Notebook: nanobody designs against the gliding motility protein GldC

The target was GldC, a bacterial protein named for its part in gliding motility; the chain used may be only one domain of it. The binder was a nanobody, a single antibody domain that meets its target mainly through three loops, CDR1, CDR2 and CDR3. Every structure and every outcome below was computed; nothing here has been tested at the bench. Both chains are numbered sequentially from their first residue, so the nanobody numbers do not follow an antibody scheme.

Target sequence: MTRKSEIKFVVELDEKKMPEKILWQADDAEFEGMKEAKTMMLALWDKDDSLTLGIDLWTKDMLVNEMNMHFYQMMLKLGETYRKSTSDNETAKMFDDFASEFADKVKLFEKK

Starting design: EVQLVESGGGLVQAGGSLRLSCVASGITLGLYDMAWYRQPPGNERDWVATIDPLFTYYADSVKGRFTVSRDNAKNTLYLQMNSLEPEDTATYYCWDLFARIWGQGTLVTVSS

Computed backbone of the complex, before any changes:
Amino acid sequence: MTRKSEIKFVVELDEKKMPEKILWQADDAEFEGMKEAKTMMLALWDKDDSLTLGIDLWTKDMLVNEMNMHFYQMMLKLGETYRKSTSDNETAKMFDDFASEFADKVKLFEKK
Amino acid sequence: EVQLVESGGGLVQAGGSLRLSCVASGITLGLYDMAWYRQPPGNERDWVATIDPLFTYYADSVKGRFTVSRDNAKNTLYLQMNSLEPEDTATYYCWDLFARIWGQGTLVTVSS
Repeated sequence: MTRKSEIKFVVELDEKKMPEKILWQADDAEFEGMKEAKTMMLALWDKDDSLTLGIDLWTKDMLVNEMNMHFYQMMLKLGETYRKSTSDNETAKMFDDFASEFADKVKLFEKK
Repeated sequence: EVQLVESGGGLVQAGGSLRLSCVASGITLGLYDMAWYRQPPGNERDWVATIDPLFTYYADSVKGRFTVSRDNAKNTLYLQMNSLEPEDTATYYCWDLFARIWGQGTLVTVSS
């Protein structure tokens, strides 16, 4: 029998169908109950169509500077995922380099 | 003063086991991506293992022999290394993906 591991997302919408709250939990996660997030970006490689299905959500209270940090961290995560899945360290480093360029462009680490 | 401090390295005969520890201070490891890398003598750092909120991932060369884990109450990342081979000889580093910090490294030497 194959072991199953469920990941559950709950998106609460306001009256205009805009995300107000994003909650998640998972069978294998090291926490109990639902954890709250301000953004969710899912990318699924569709087995039949060989295309990426994307679902991108963020709550109304997500700030631009939080989104900038989120994108920076996502780019670093992409590099790490590429390294893990392909063992191609050199190409994976391209994501790290671009993340640094992005951080500079949006002035992510500059003091106000 | 954010620091990662590795320990547990040493000299071991082939076939032996070691458990490495990486204690974090100034940051909380939490559920975030943490990884082990290693640098064999005269070579670049290579990815070894990663732990994220749900799963663990391993380089092909260590699958089945190494296990990454963490204890958030102790703010510590672990690498259990079994069935060690001379090719596992390297300085082992822990890495915090989003904080972009390395530990100082711990030397593992595997003798024939």

The site combined a helical face, including the target's Tyr72, Gln73, Leu76, Lys77, Glu80, Arg83 and Lys84, with a strand and loop region around Ile7, Trp24, Ala26 and Asp28 to Phe31. Asp96 and Ser100 lay on another helical stretch. It was therefore a mixed surface, with greasy patches set among charges of both signs.

In the starting model, the binder's Leu31 (CDR1) and Leu54 (CDR2) covered the strand and loop region. Asp33 (CDR1) paired with the target's Lys77, while Thr50 (CDR2) lay against Lys84. From CDR3, Leu97 sat over Leu76, Lys77 and Glu80, Phe98 met Gln73, and Arg100 formed a salt bridge with Asp96. This was the first reference; each design below was compared with the reference of its moment.

1. The first mutation was Asp52→Glu, in CDR2. Predicted affinity was essentially unchanged, and the reference stayed as it was. Asp52 had only grazed the target's Lys77, whereas Glu52 formed salt bridges with both Lys77 and Lys84. Elsewhere, the binder's Arg100 lost its salt bridge with Asp96. The new charge pairs may have been offset by that loss.

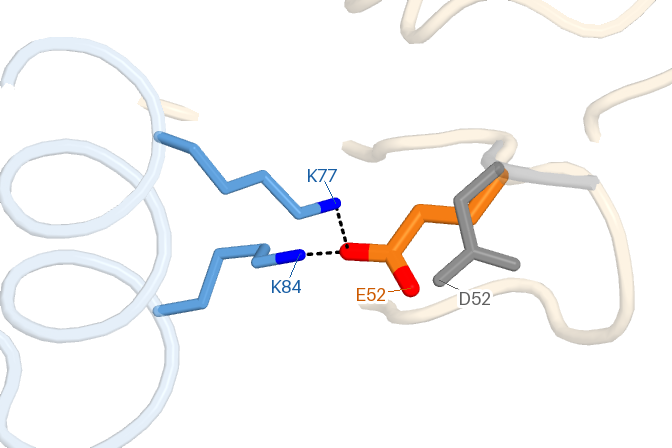
Asp52→Glu near the target's Lys77 and Lys84, with the old side chain in gray, the new one in orange and target residues in blue. Only one of the repeated predictions is pictured each time, with dashes for its possible hydrogen bonds; the text follows the consensus of the predictions, so the two can differ.

2. Next came Pro53→Ala, also in CDR2. Predicted binding was improved, and Ala53 was carried forward in the new reference. Pro53 had made marginal contact with the target's Trp24, Asp28, Ala29 and Glu30; Ala53 kept only light touches on Asp28 and Ala29. Meanwhile the binder's Leu31 gained contact with Trp24. Perhaps the smaller side chain let neighbouring residues fit more closely.

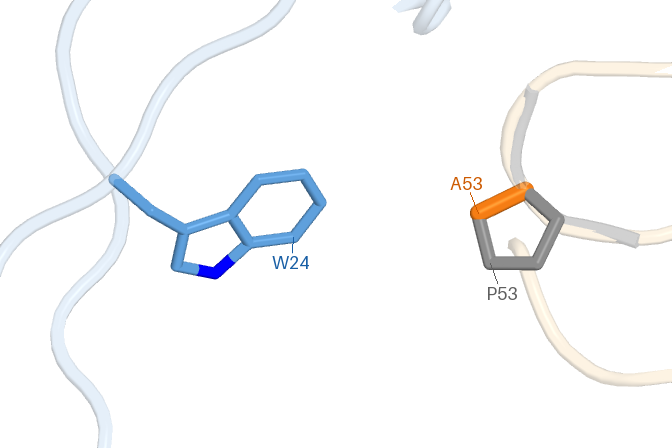
Pro53→Ala in CDR2, beside the target's Trp24.

3. The mutation Leu97→Glu changed the middle of CDR3. It was predicted to be strongly harmful, so Leu97 stayed. Leu97 had rested on the target's Leu76, Lys77 and Glu80. Glu97 still touched Leu76 and Glu80 but lost Lys77, and the binder's Thr50 lost Lys84. The likely problem was a negative charge placed close to the target's own negative Glu80.

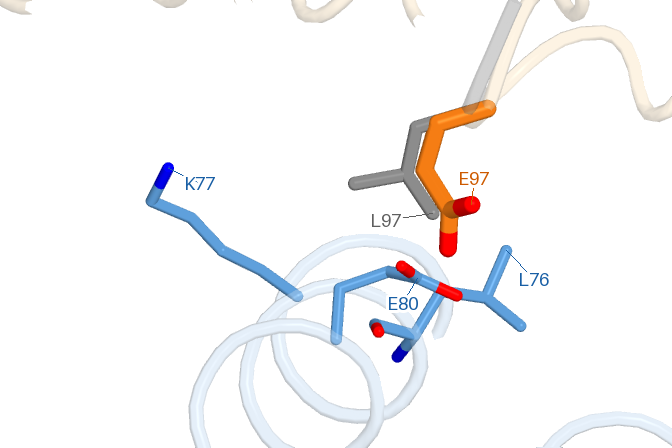
Leu97→Glu in CDR3, facing the target's Leu76, Lys77 and Glu80.

4. This design combined Leu54→Lys + Tyr57→Trp + Arg100→Tyr. It scored far below the reference, and none of the three was kept. In the reference, Leu54 covered the target's Ile7, Ala26 and Ala29, Tyr57 lay on Lys84, and Arg100 touched Leu76. The model reached no reliable placement for the new version, so its contacts could not be compared. A charged lysine may have suited the greasy patch under Leu54 poorly, but the three effects could not be separated.

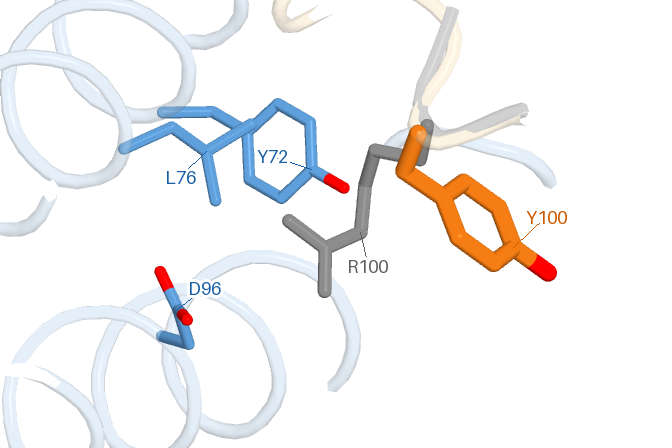
Arg100→Tyr, with the variant laid onto the earlier design's pose, near the target's Tyr72, Leu76 and Asp96.

5. Leu54→Phe was tried alone in CDR2. Predicted affinity fell, and Leu54 remained in the reference. Leu54 had contacted the target's Ile7, Ala26 and Ala29; Phe54 kept the first two, gained Trp24 and lost Ala29. Both side chains are greasy, so the bulk of the aromatic ring is the likelier cause of the loss.

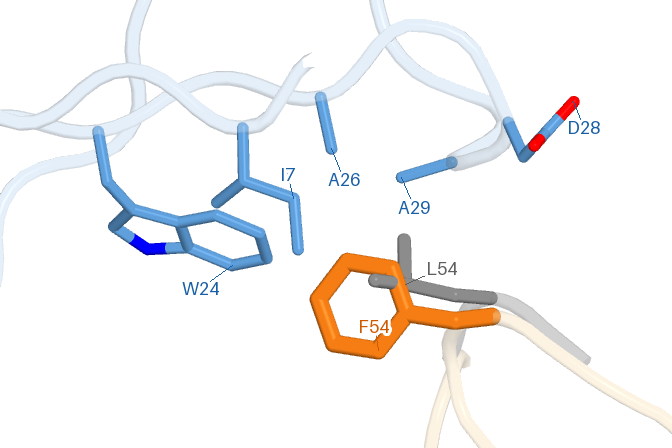
Leu54→Phe in CDR2, over the target's Ile7, Trp24, Ala26, Asp28 and Ala29.

6. Trp95→Ala removed a large aromatic side chain at the start of CDR3. The result was a large predicted loss, and Trp95 was retained. It had made only slight contact with the target's Glu80, and the altered complex had no dependable modelled pose. So small a contact does not explain so large an effect; Trp95 may have mattered more for supporting the loop, through its size, than for touching the target.

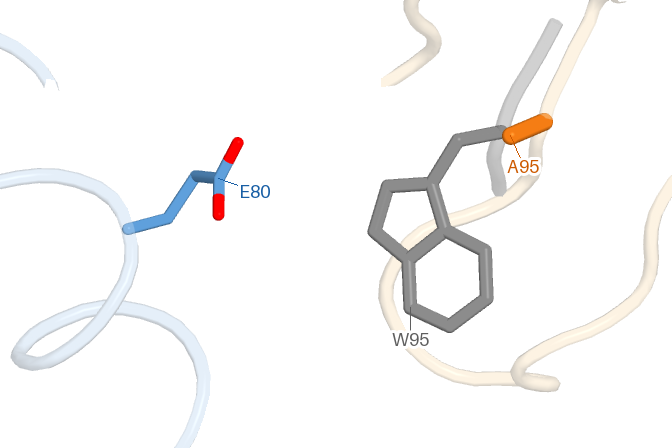
Trp95→Ala in CDR3, near the target's Glu80.

7. Three mutations came together: Thr50→Ile + Leu54→Val + Phe98→Tyr. Predicted binding was improved, and all three entered the new reference. Thr50 had touched the target's Lys84; Ile50 reached Glu80 as well. Leu54 had covered Ile7, Ala26 and Ala29, while Val54 met Trp24, Ala26 and Asp28. Tyr98 kept Phe98's contact with Gln73 and added Leu76. The binder's Phe55 also gained Ser5 and Ile7. Against this, its Tyr37 lost a hydrogen bond to Glu80, and its Asp33 came close to that like-charged residue. Broader side-chain contact may account for the gain, but no single mutation can claim it.

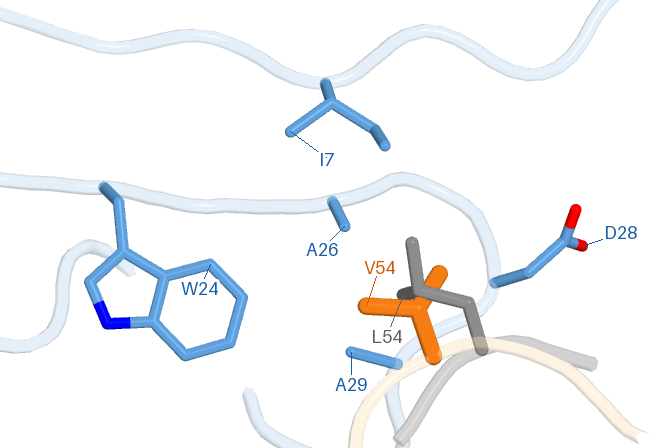
Leu54→Val in CDR2, near the target's Ile7, Trp24, Ala26, Asp28 and Ala29.

8. The next design carried Asp33→Asn + Val54→Ile + Leu97→Phe. It fell far below the reference, which was left unaltered. Asp33 had held a salt bridge with the target's Lys77; Asn33 had no lasting contact. Ile54 kept all of Val54's contacts and added Ile7, while Phe97 kept Lys77 and Glu80 but lost Leu76. The binder's Tyr37 and Arg70 gained polar contacts with Glu80 and Glu30, yet Leu31 lost Phe31 and Lys35. Asparagine's lack of charge probably contributed, though the shares of the three mutations remained unknown.

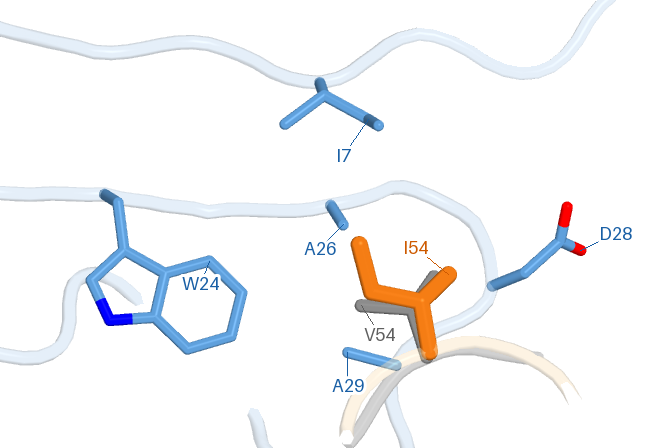
Val54→Ile in CDR2, near the target's Ile7, Trp24, Ala26, Asp28 and Ala29.

9. Tyr98→Trp enlarged the aromatic side chain in CDR3. It was predicted to be harmful, and Tyr98 stayed. Tyr98 had touched the target's Gln73 and Leu76; Trp98 kept Gln73 but exchanged Leu76 for Lys77. The binder's Arg100 also lost a hydrogen bond to Ser100. The larger ring system may have been too bulky for this spot.

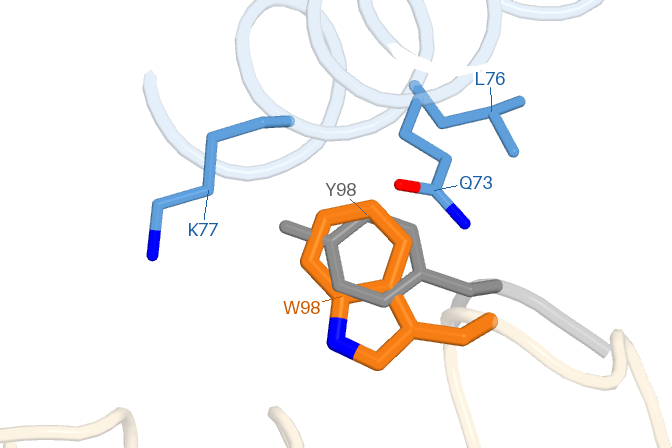
Tyr98→Trp in CDR3, near the target's Gln73, Leu76 and Lys77.

10. Leu31→Gln + Ile50→Gln + Val54→Glu replaced three greasy side chains with polar or charged ones. Predicted affinity fell steeply, and the reference stood. Leu31 had met the target's Trp24, Phe31 and Lys35, Ile50 had met Glu80 and Lys84, and Val54 had met Trp24, Ala26 and Asp28. With all three replaced, no trustworthy pose emerged. Loss of greasy surface is a reasonable explanation, but the design did not show which position mattered most.

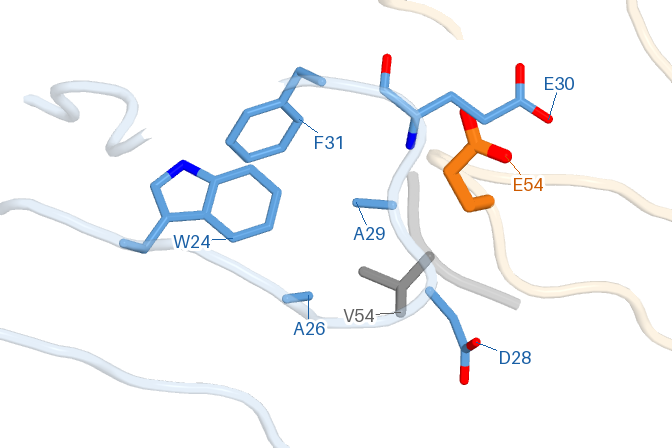
Val54→Glu, with the variant laid onto the earlier design's pose, near the target's Trp24, Ala26, Asp28, Ala29, Glu30 and Phe31.

11. Tyr98→Phe took away only the hydroxyl group of Tyr98. Predicted binding was effectively unchanged, and Tyr98 was kept. Phe98 still lay against the target's Gln73 but no longer touched Leu76. The aromatic ring seemed to be enough here, with the hydroxyl contributing little.

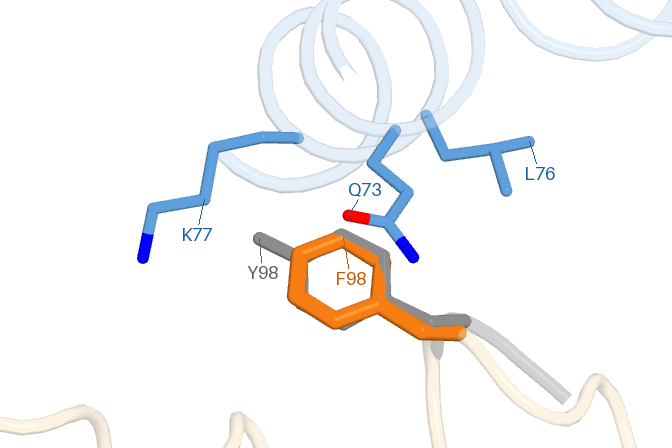
Tyr98→Phe in CDR3, near the target's Gln73, Leu76 and Lys77.

12. Asp33→Glu lengthened an acidic side chain in CDR1 while preserving its charge. The design scored below the reference, so Asp33 remained. Both residues made a salt bridge with the target's Lys77 and both sat close to the like-charged Glu80. The binder's Tyr37 gained a hydrogen bond to Glu80, while Arg100 lost one to Ser100. The contacts at position 33 do not explain the drop; the extra length may simply have fitted less well.

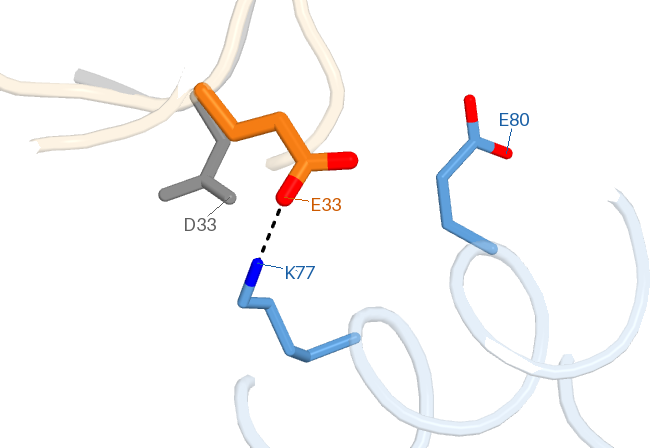
Asp33→Glu in CDR1, near the target's Lys77 and Glu80.

13. Asp52→Glu was tested again, now on the altered background. This time it gave a predicted gain, and Glu52 joined the reference. Asp52 had paired with the target's Lys77 alone; Glu52 paired with Lys77 and Lys84, despite lying near the like-charged Glu80. The binder's Ala53 gained a backbone-to-backbone hydrogen bond with Glu30, and Val54 gained Ala29, while Phe55 lost Ile7. The longer acid's reach to a second lysine probably helped. It had made the same pairs in the first design without a gain, so the surroundings evidently mattered.

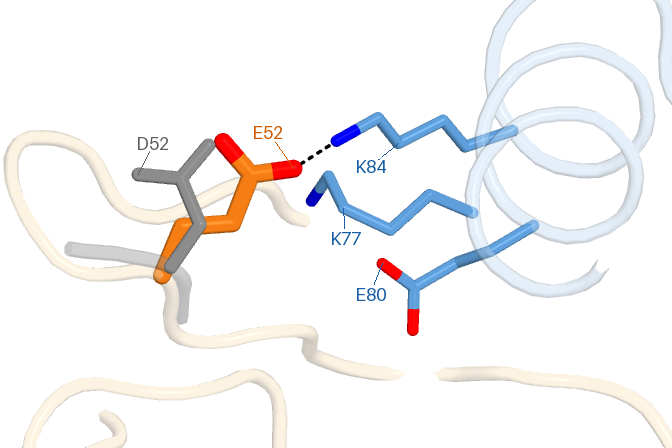
Asp52→Glu on the later background, near the target's Lys77, Glu80 and Lys84.

14. Ile50→Val + Leu97→Val + Arg100→Tyr were made together. The outcome was a severe predicted loss, and all three were dropped. Val50 kept Ile50's contacts with the target's Glu80 and Lys84, but Val97 lost Lys77. Arg100 had hydrogen-bonded to Tyr72, Ser100 and the backbone of Asp96; Tyr100 bonded only to Asp96, while still touching Leu76. Losing arginine's positive charge beside Asp96 may have hurt, although this combination could not isolate it.

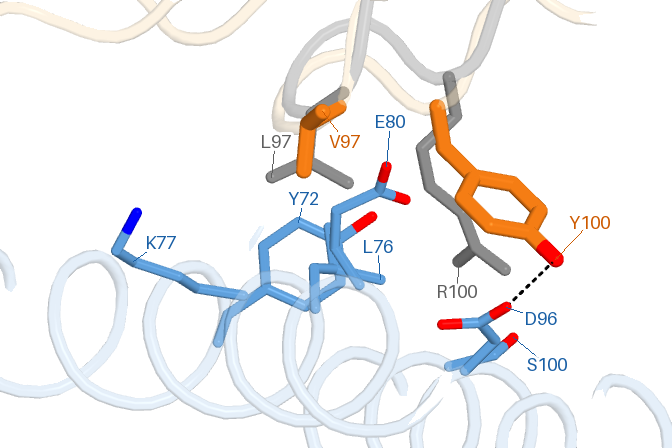
Arg100→Tyr and Leu97→Val in CDR3, near the target's Tyr72, Leu76, Lys77, Glu80, Asp96 and Ser100.

15. Arg100→Tyr was then made alone. It too was predicted to be very harmful, and Arg100 stayed. Tyr100 held no stable contact with the target, so the hydrogen bonds to Tyr72, Ser100 and the backbone of Asp96 were gone, as was the contact with Leu76. The binder's Leu97 also lost Lys77. Tyrosine is aromatic but uncharged, and it apparently could not replace arginine here.

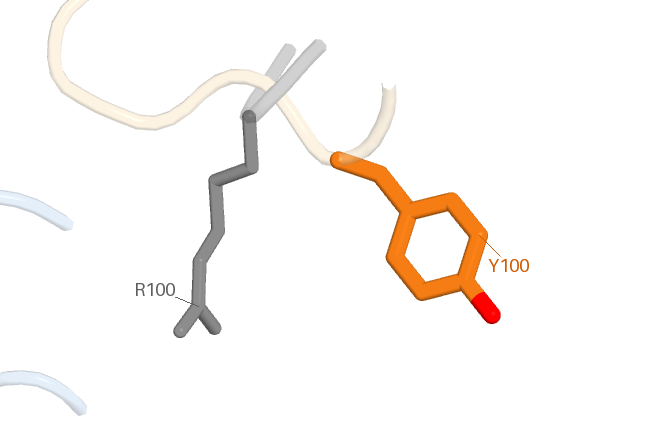
Arg100→Tyr, with the old binder laid onto the new pose; no target residue is close enough to be drawn.

16. Leu97→Thr put a smaller, more polar side chain in the middle of CDR3. Predicted binding was greatly reduced, and Leu97 was kept. Thr97 touched the target's Leu76 but lost Lys77 and Glu80. The binder's Tyr37 gained a hydrogen bond to Glu80 and Phe55 regained Ile7, without rescuing the design. Threonine probably offered too little greasy surface.

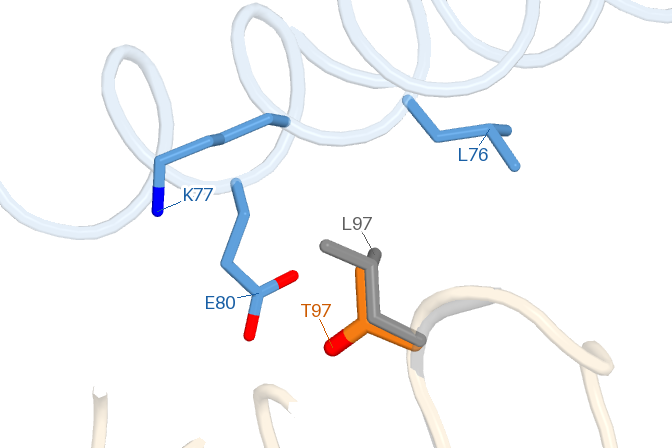
Leu97→Thr in CDR3, near the target's Leu76, Lys77 and Glu80.

17. Arg100→Thr replaced the arginine with a short, uncharged side chain. The design scored far below the reference, which again kept Arg100. The model could not place the variant with confidence, so no new contacts could be read. Threonine has neither the length nor the charge of arginine, which plausibly explains the loss of its bonds to the target's Tyr72, Ser100 and Asp96 backbone.

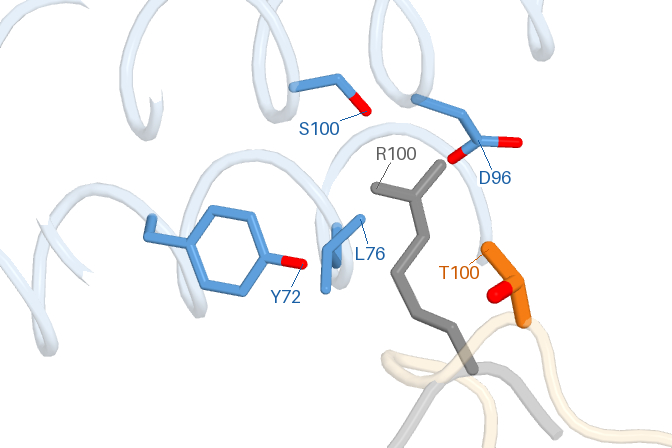
Arg100→Thr, with the variant laid onto the earlier design's pose, near the target's Tyr72, Leu76, Asp96 and Ser100.

The best design overall was the reference set in paragraph 13. It carried Thr50→Ile, Asp52→Glu, Pro53→Ala, Leu54→Val and Phe98→Tyr, and its predicted binding was far better than that of the starting design.

Final design: EVQLVESGGGLVQAGGSLRLSCVASGITLGLYDMAWYRQPPGNERDWVAIIEAVFTYYADSVKGRFTVSRDNAKNTLYLQMNSLEPEDTATYYCWDLYARIWGQGTLVTVSS

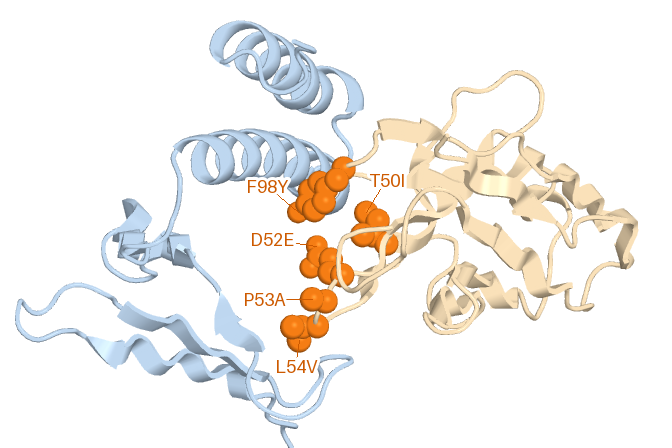
The whole final complex, with the target in pale blue, the binder in pale orange and the side chains that differ from the start as orange spheres.

What this target wanted, according to the predictions, was a binder that matched its greasy patches and its charges separately. In CDR3, position 97 favored leucine over the target's Leu76, Lys77 and Glu80: glutamate and threonine each failed badly alone, and phenylalanine and valine appeared only in failed combinations. Position 100 favored arginine, near Tyr72, Leu76, Asp96 and Ser100; neither tyrosine nor threonine could stand in for it. Position 98 favored a single aromatic ring near Gln73, with tyrosine and phenylalanine about equal and tryptophan worse. Trp95 was also worth keeping, though its direct contact was slight.

Lys77 and Lys84 favored acidic partners. Aspartate was better than glutamate at position 33, while glutamate at position 52 helped only on the later background. At position 54, over Trp24 and Ala26, a compact greasy side chain looked best: phenylalanine was worse than leucine, and valine arrived within a successful combination. Isoleucine at position 50 came in that same combination, so its own share is unknown, as is the cost of replacing Leu31. Alanine was favored over proline at position 53.

The predictions therefore advise against negative charge at position 97 beside Glu80, against losing the positive charge at position 100, and against added aromatic bulk at positions 54 and 98. They also urge caution about polar replacements on the greasy CDR1 and CDR2 surface, where the evidence came from combined mutations.